User: The target is serine acetyltransferase from Enterococcus columbae, possibly a single domain: MTLIQKVQLLLYKGLNNYYNRILHGIEIPLCTEIGVGLRLVHMNGIVINKDALIGENFTIFQQVTIGAVQGKAGAPIIGDNVYIGAGAKILGNIKVGNNVKIGANTVVTKDVLDGVTVVGINQIL

The starting minibinder is: SEVAMMIRILRALVKYVDKNSKDKQFRKNFKSTVQEAIRKLRKALRLESRLLRAQAEGDEEEDARVRDQLRETFAQILNLFRTLIQALRALENQ

Structure prediction before any mutation:
């Protein structure tokens, strides 16, 4: 682990522990591998599984879950330049490609190819 | 404490950059960003004290207001940390 990676880990660990101790509103385990450029827009209710792998320039809104599925091995692997809208759920041993946009309140349980926008939009019949 | 540890690391980073960069403007900007991060960390401590008082007094309106300010302050600190890490990576690539 490089000096810069160690500094990043310690600063993010410190801030994460402090936030969770006083606000009780975010769960990002310290061992979670997240690339540079993480952007937390609103931190309330964000839950990220410790085994998730997240690339660079990740943007995430409030009430997002990146998690495993109960009784199944594995957690999401997420690429670079991914945007996850508020309330989205990214679940299971799936791969989310690079340059993906996931809309608010969207539930993603299957692989997402690079450059795709995924939304859970009401159908008007 | 988490804040004391983070401040100690941030100050060590200023010393590291002063030793490893010959670019005066880069060193000045880095130090200024560290100083802002320290100010925000100290603001978070003051907001924490207000939060604990609001909870002890049952002041739900103040509790909610302080929580919003803490969330904003933490987001600002995280952005400042990101800026500092990017600057260190740029220095290392010289």

What is the site like?

Model: It is a largely hydrophobic helical face bearing target Leu11, Leu15, Tyr18 and Ile22, with loops and a short strand alongside. The binder meets it mainly with helices 1 and 3, while helix 2 reaches target Tyr18 and Arg21. All structures and binding outcomes here are predictions, with nothing measured.

User: What do D68S, R71Y and L78Y do in helix 3?

Model: This mutant ranks far higher and becomes the working design. Binder Arg71 only grazed the target, whereas Tyr71 lies against target Tyr19, Ile28, Leu30, Ile34, Leu38 and Leu40 and hydrogen-bonds to Pro29's backbone. Binder Ser68 gains a bond to target Leu40's backbone, and binder Tyr78 trades target Leu15 and Leu40 for Leu30 and Cys31, keeping Tyr12. Covering the hydrophobic loops probably helps, but the swaps share the credit.

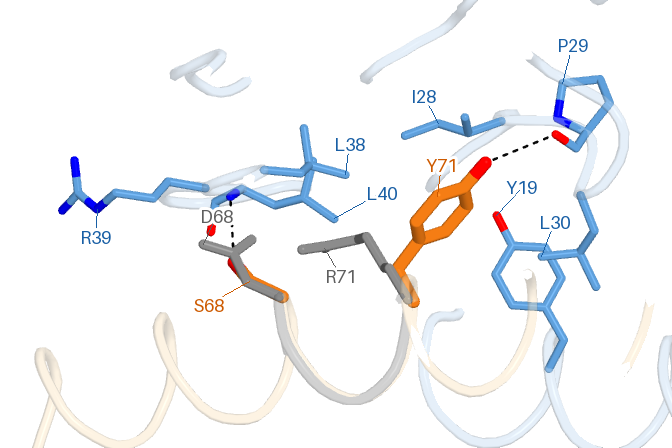
R71Y and D68S near target Tyr19, Pro29, Leu30 and Leu40, with the old binder overlaid on the new pose, old side chains gray, new ones orange and target residues blue. Dashes in these pictures mark polar contacts in a single prediction; a bond that most other predictions lack is treated as absent in the text.

User: And R67K with S68D?

Model: The pair scores below the working design. Binder Lys67 keeps arginine's contacts with target Leu23 and Met43, while binder Asp68 retains the bond to target Leu40 and also touches Arg39. These contacts don't explain the drop.

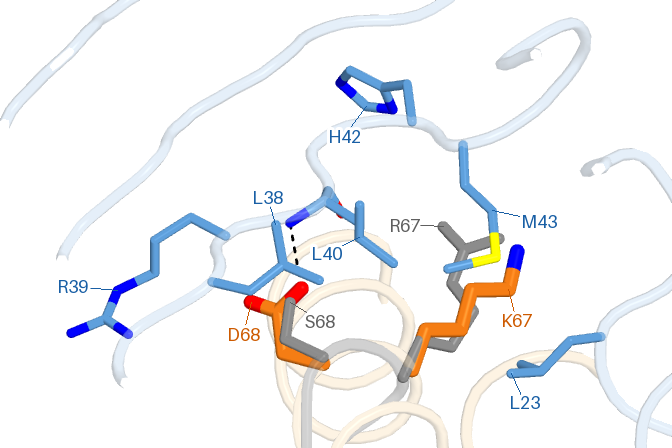
R67K and S68D beside target Leu23, Arg39, Leu40 and Met43.

User: What about Y71S, F74L and A75V?

Model: They are predicted to be strongly deleterious, and the mutant cannot be placed reliably on the target. Losing binder Tyr71's reach into the loops and Phe74's ring against target Leu15, Tyr18 and Tyr19 plausibly removes central support. Binder Ala75 only brushed target Leu30.

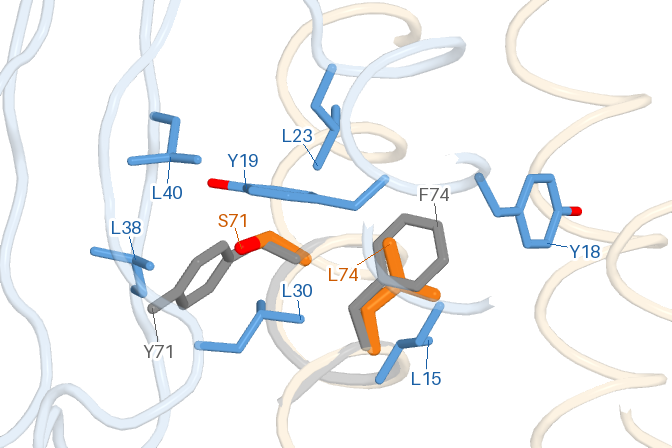
Y71S and F74L overlaid on the earlier pose, near target Leu15, Tyr19, Leu30 and Leu38.

User: M5Y, L45V and E72H?

Model: Together they are predicted to be neutral. Binder Tyr5 meets target Leu10 more fully than methionine did, and binder position 45 stays marginal. Binder His72 exchanges glutamate's bonds to the target backbone at Gly37 and Leu38 for one at Gly35, and rests against Ile34 and Leu38.

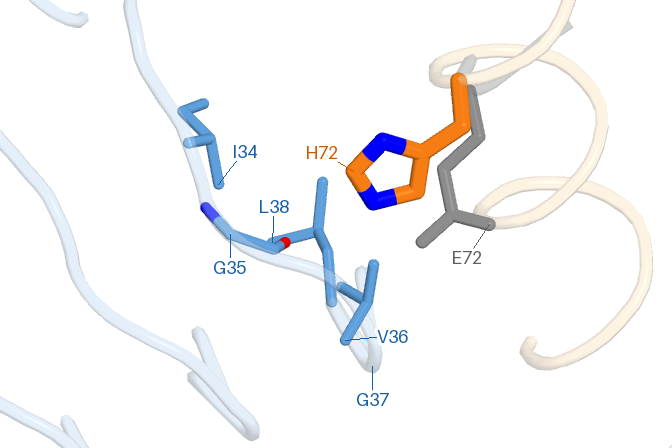
E72H beside target Ile34, Gly35, Gly37 and Leu38.

User: V3I, in helix 1?

Model: The ranking hardly moves. Either side chain touches target Tyr18, so the extra carbon seems to add little.

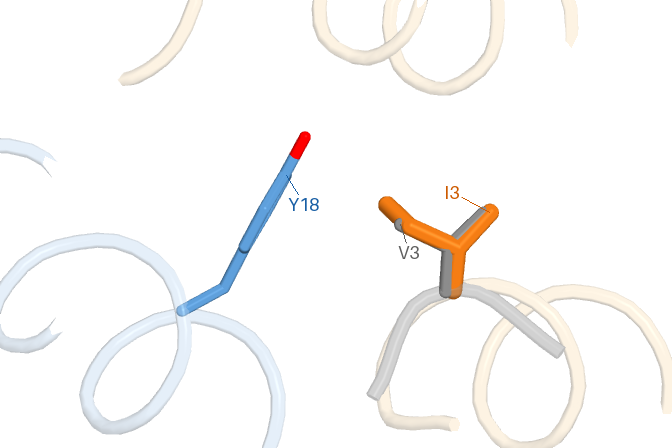
V3I beside target Tyr18.

User: How do E48K, R67K and I85L fare?

Model: They rank about level with the working design. Binder Glu48 loses its hydrogen bond to target Tyr18 and salt bridge to Arg21, leaving lysine near a like charge, apparently tolerated here. Binder Lys67 keeps the same partners, and binder Leu85 reaches target Tyr12 as well as Gln8.

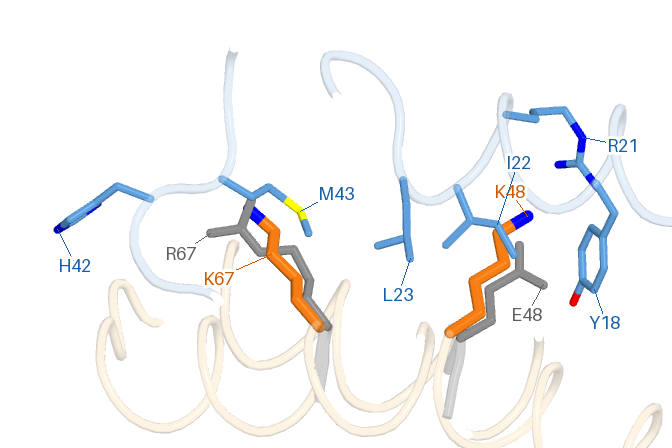
E48K and R67K near target Tyr18, Arg21, Leu23 and Met43.

User: A64Y?

Model: It scores above the working design and replaces it. Binder Ala64, in helix 3, scarcely reached target Leu40, while tyrosine lies against Val41 on the strand. The ring probably extends the buried surface.

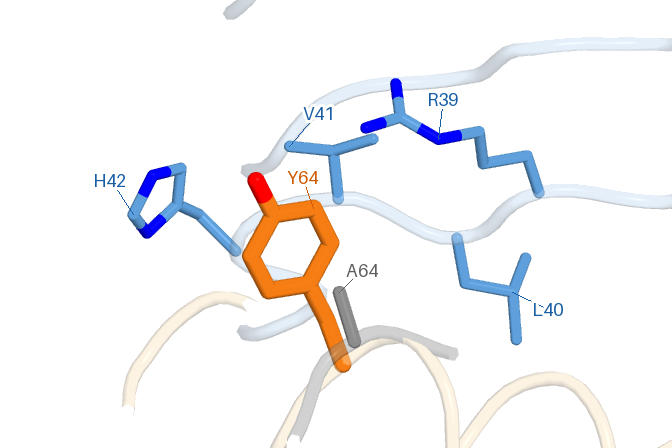
A64Y beside target Leu40, Val41 and His42.

User: L10F, E48Q and S68D?

Model: This mutant ranks far lower, and its pose shifts. Binder Phe10 still meets target Leu11. Binder Gln48 keeps the bond to target Tyr18 but lacks the salt bridge, and binder Asp68 loses the bond to target Leu40. Binder Tyr64 and Arg67 also lose their hold, so a looser strand edge may be responsible.

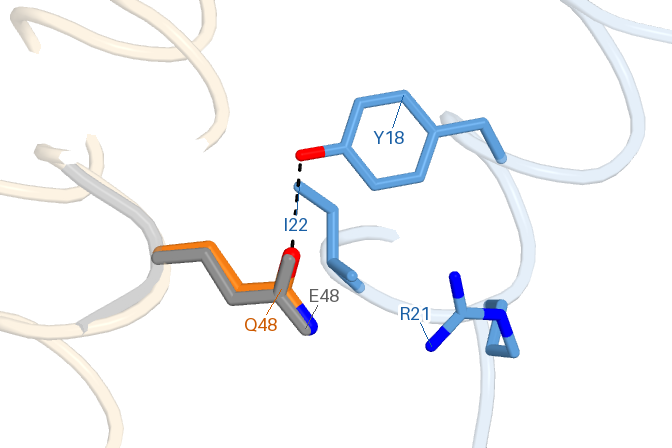
E48Q near target Tyr18, Arg21 and Ile22, with the old binder overlaid on the new pose.

User: Y71R, Y78S and E92A?

Model: The score falls far below the working design's. Binder Arg71 merely skims target Tyr19 and Leu23. Binder Ser78 gives up target Leu30 and Cys31, making just a backbone hydrogen bond with Tyr12, and binder Ala92 nearly loses target Ile4. Uncovering the hydrophobic loops is the likeliest cause, though no swap is isolated.

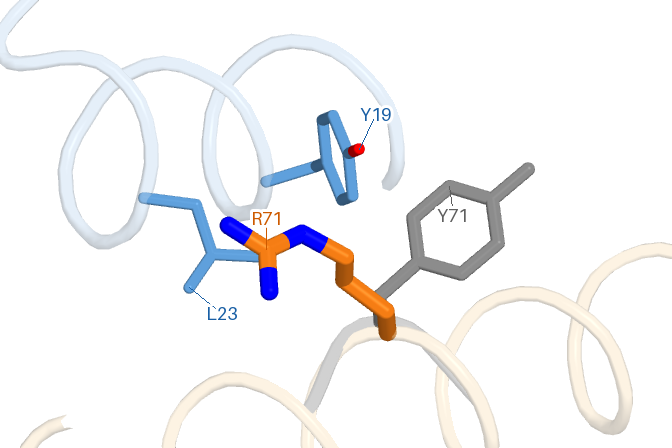
Y71R near target Tyr19 and Leu23, with the old binder overlaid on the new pose.

User: E2D plus E72K?

Model: The predicted effect is neutral. Binder Asp2 leaves target Tyr18 and Arg21 for Gly14, losing a salt bridge. Binder Lys72 still bonds to target Leu38's backbone, though no longer to Gly37's. Neither glutamate appears essential.

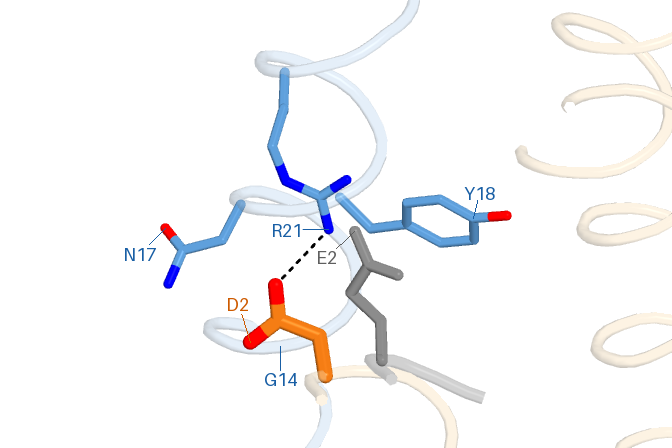
E2D near target Gly14, Tyr18 and Arg21.

User: E60H with F74M?

Model: These are predicted to be beneficial, and both enter the working design. Binder Met74 keeps phenylalanine's contacts with target Leu15, Tyr18, Tyr19, Ile22 and Leu30, but drops Leu23. Binder position 60 has no lasting contact before or after. Flexible methionine may fit better, but the contacts don't establish why the pair helps.

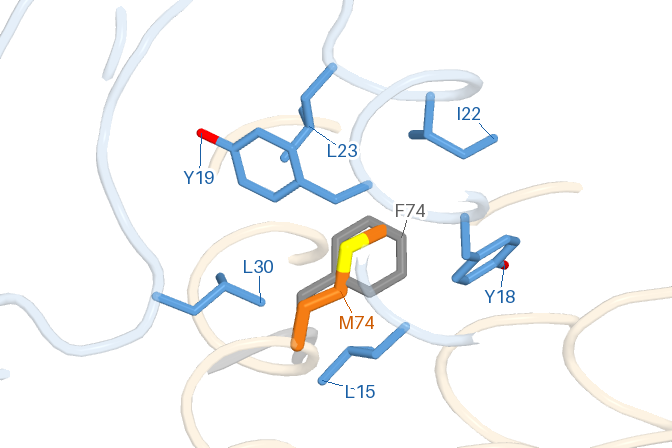
F74M among target Leu15, Tyr18, Tyr19, Ile22, Leu23 and Leu30.

User: L45Y and E48K, in helix 2?

Model: The mutant ranks much lower. Binder Tyr45, like leucine, hardly reaches target Tyr18. Binder Lys48 touches target Tyr18 and Ile22 but loses glutamate's hydrogen bond and salt bridge. Since E48K appeared in a neutral mutant earlier, charge alone is an inadequate explanation; the bulky tyrosine or the combination may matter.

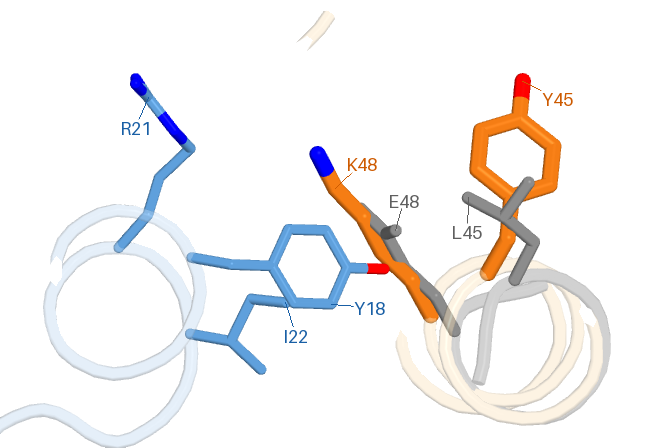
E48K and L45Y near target Tyr18, Arg21 and Ile22.

User: Y64S?

Model: It is predicted to be deleterious. In the current working design, binder Tyr64 covers target Val41, His42 and Met43 and hydrogen-bonds to His42. Serine offers only a bond to His42's backbone. As with alanine, a small side chain seems to cover too little.

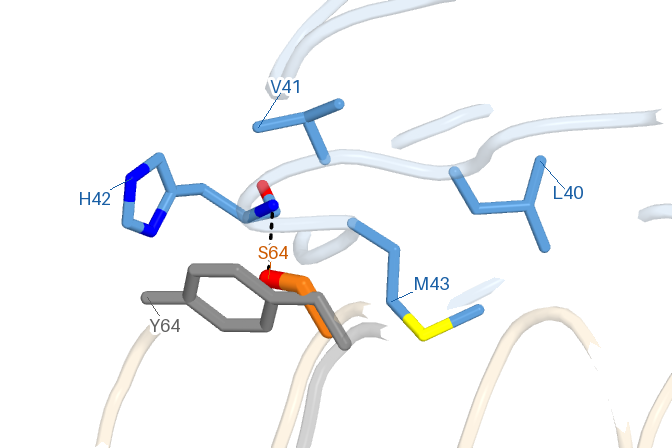
Y64S beside target Val41, His42 and Met43.

User: A44E?

Model: It scores about the same. Binder residue 44 still touches target Tyr18 and keeps its backbone hydrogen bond there, which needs no particular side chain.

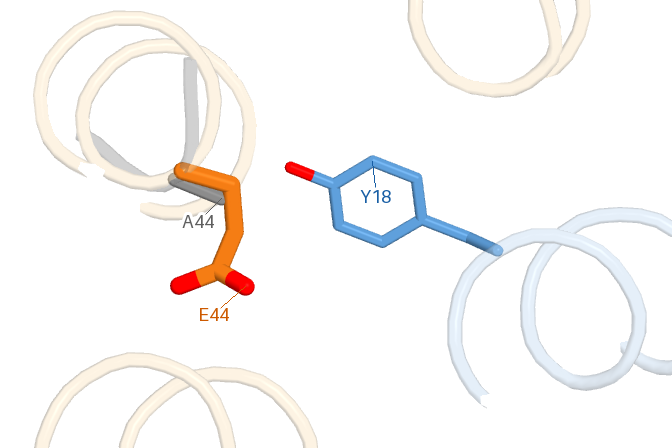
A44E beside target Tyr18.

User: E2Y, S68N and M74K?

Model: They rank far lower, with a shifted pose. Binder Tyr2 reaches target Leu30 but loses the salt bridge to Arg21, and binder Asn68 loses the bond to target Leu40. Binder Lys74 keeps target Leu15 and Tyr19 but leaves Tyr18, Ile22 and Leu30. A charge in this hydrophobic center is plausibly costly, though the other swaps may contribute.

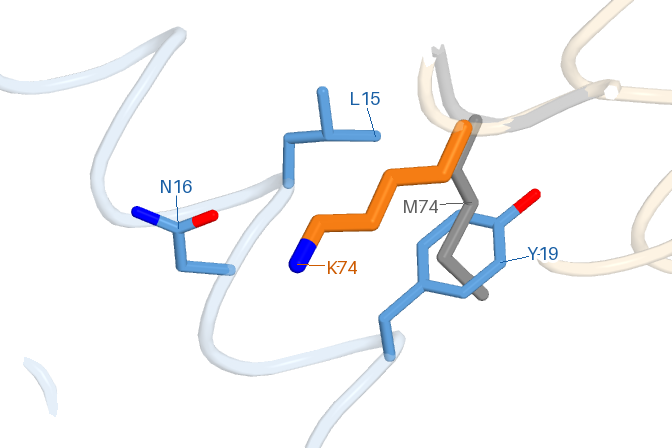
M74K near target Leu15, Asn16 and Tyr19, with the old binder overlaid on the new pose.

User: I77V?

Model: This swap is predicted to be neutral. Valine maintains the contact with target Leu15, so the smaller side chain seems sufficient.

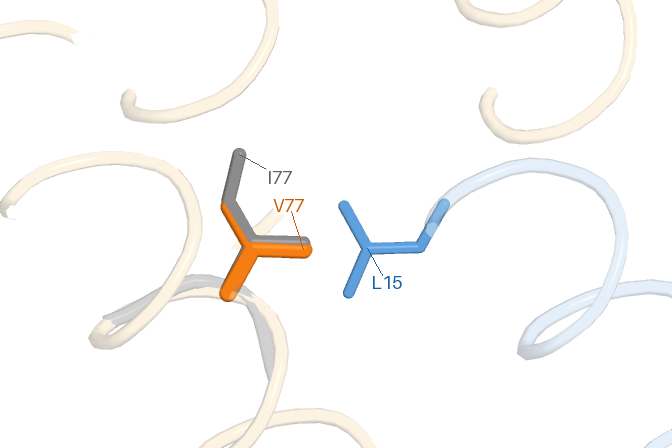
I77V beside target Leu15.

User: Which design ranks highest overall?

Model: The working design carrying E60H, A64Y, D68S, R71Y, F74M and L78Y. It ranks far above the start, with a confidently predicted interface. Its sequence is: SEVAMMIRILRALVKYVDKNSKDKQFRKNFKSTVQEAIRKLRKALRLESRLLRAQAEGDHEEDYRVRSQLYETMAQIYNLFRTLIQALRALENQ

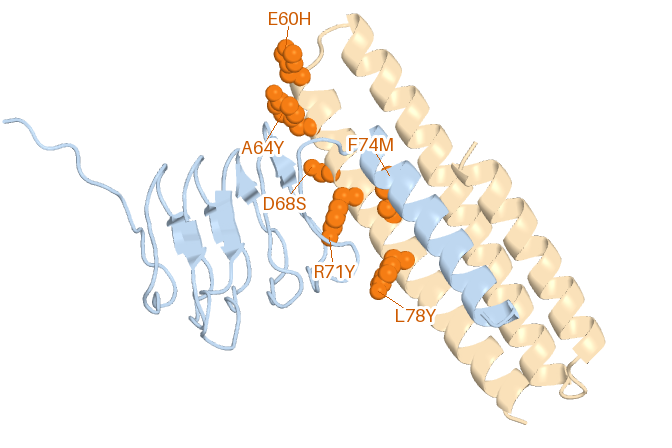
The final complex, with the target pale blue, the binder pale orange and side chains differing from the start as orange spheres.

User: What does this target want from a binder?

Model: The predictions favor broad hydrophobic coverage from helix 3. That means tyrosines at binder positions 71 and 78 over the loop around target Leu30, and an uncharged, hydrophobic residue such as methionine at binder 74 against target Leu15, Tyr18 and Tyr19. Those preferences come from combined swaps. Single swaps support tyrosine over alanine or serine at binder 64, beside target Val41.

Serine is favored at binder 68, by target Leu40's backbone: every mutant replacing it ranks lower, though always with other swaps. Binder Met6, Ile9, Leu13 and Phe81 cover the target's helical face, but were never varied. Binder positions 3, 44 and 77 tolerate the swaps tried, and the salt bridges to target Arg21 seem individually dispensable.

The predictions argue against small side chains at binder 64, 71 or 78, positive charge at 71 or 74, and pairing Tyr45 with Lys48.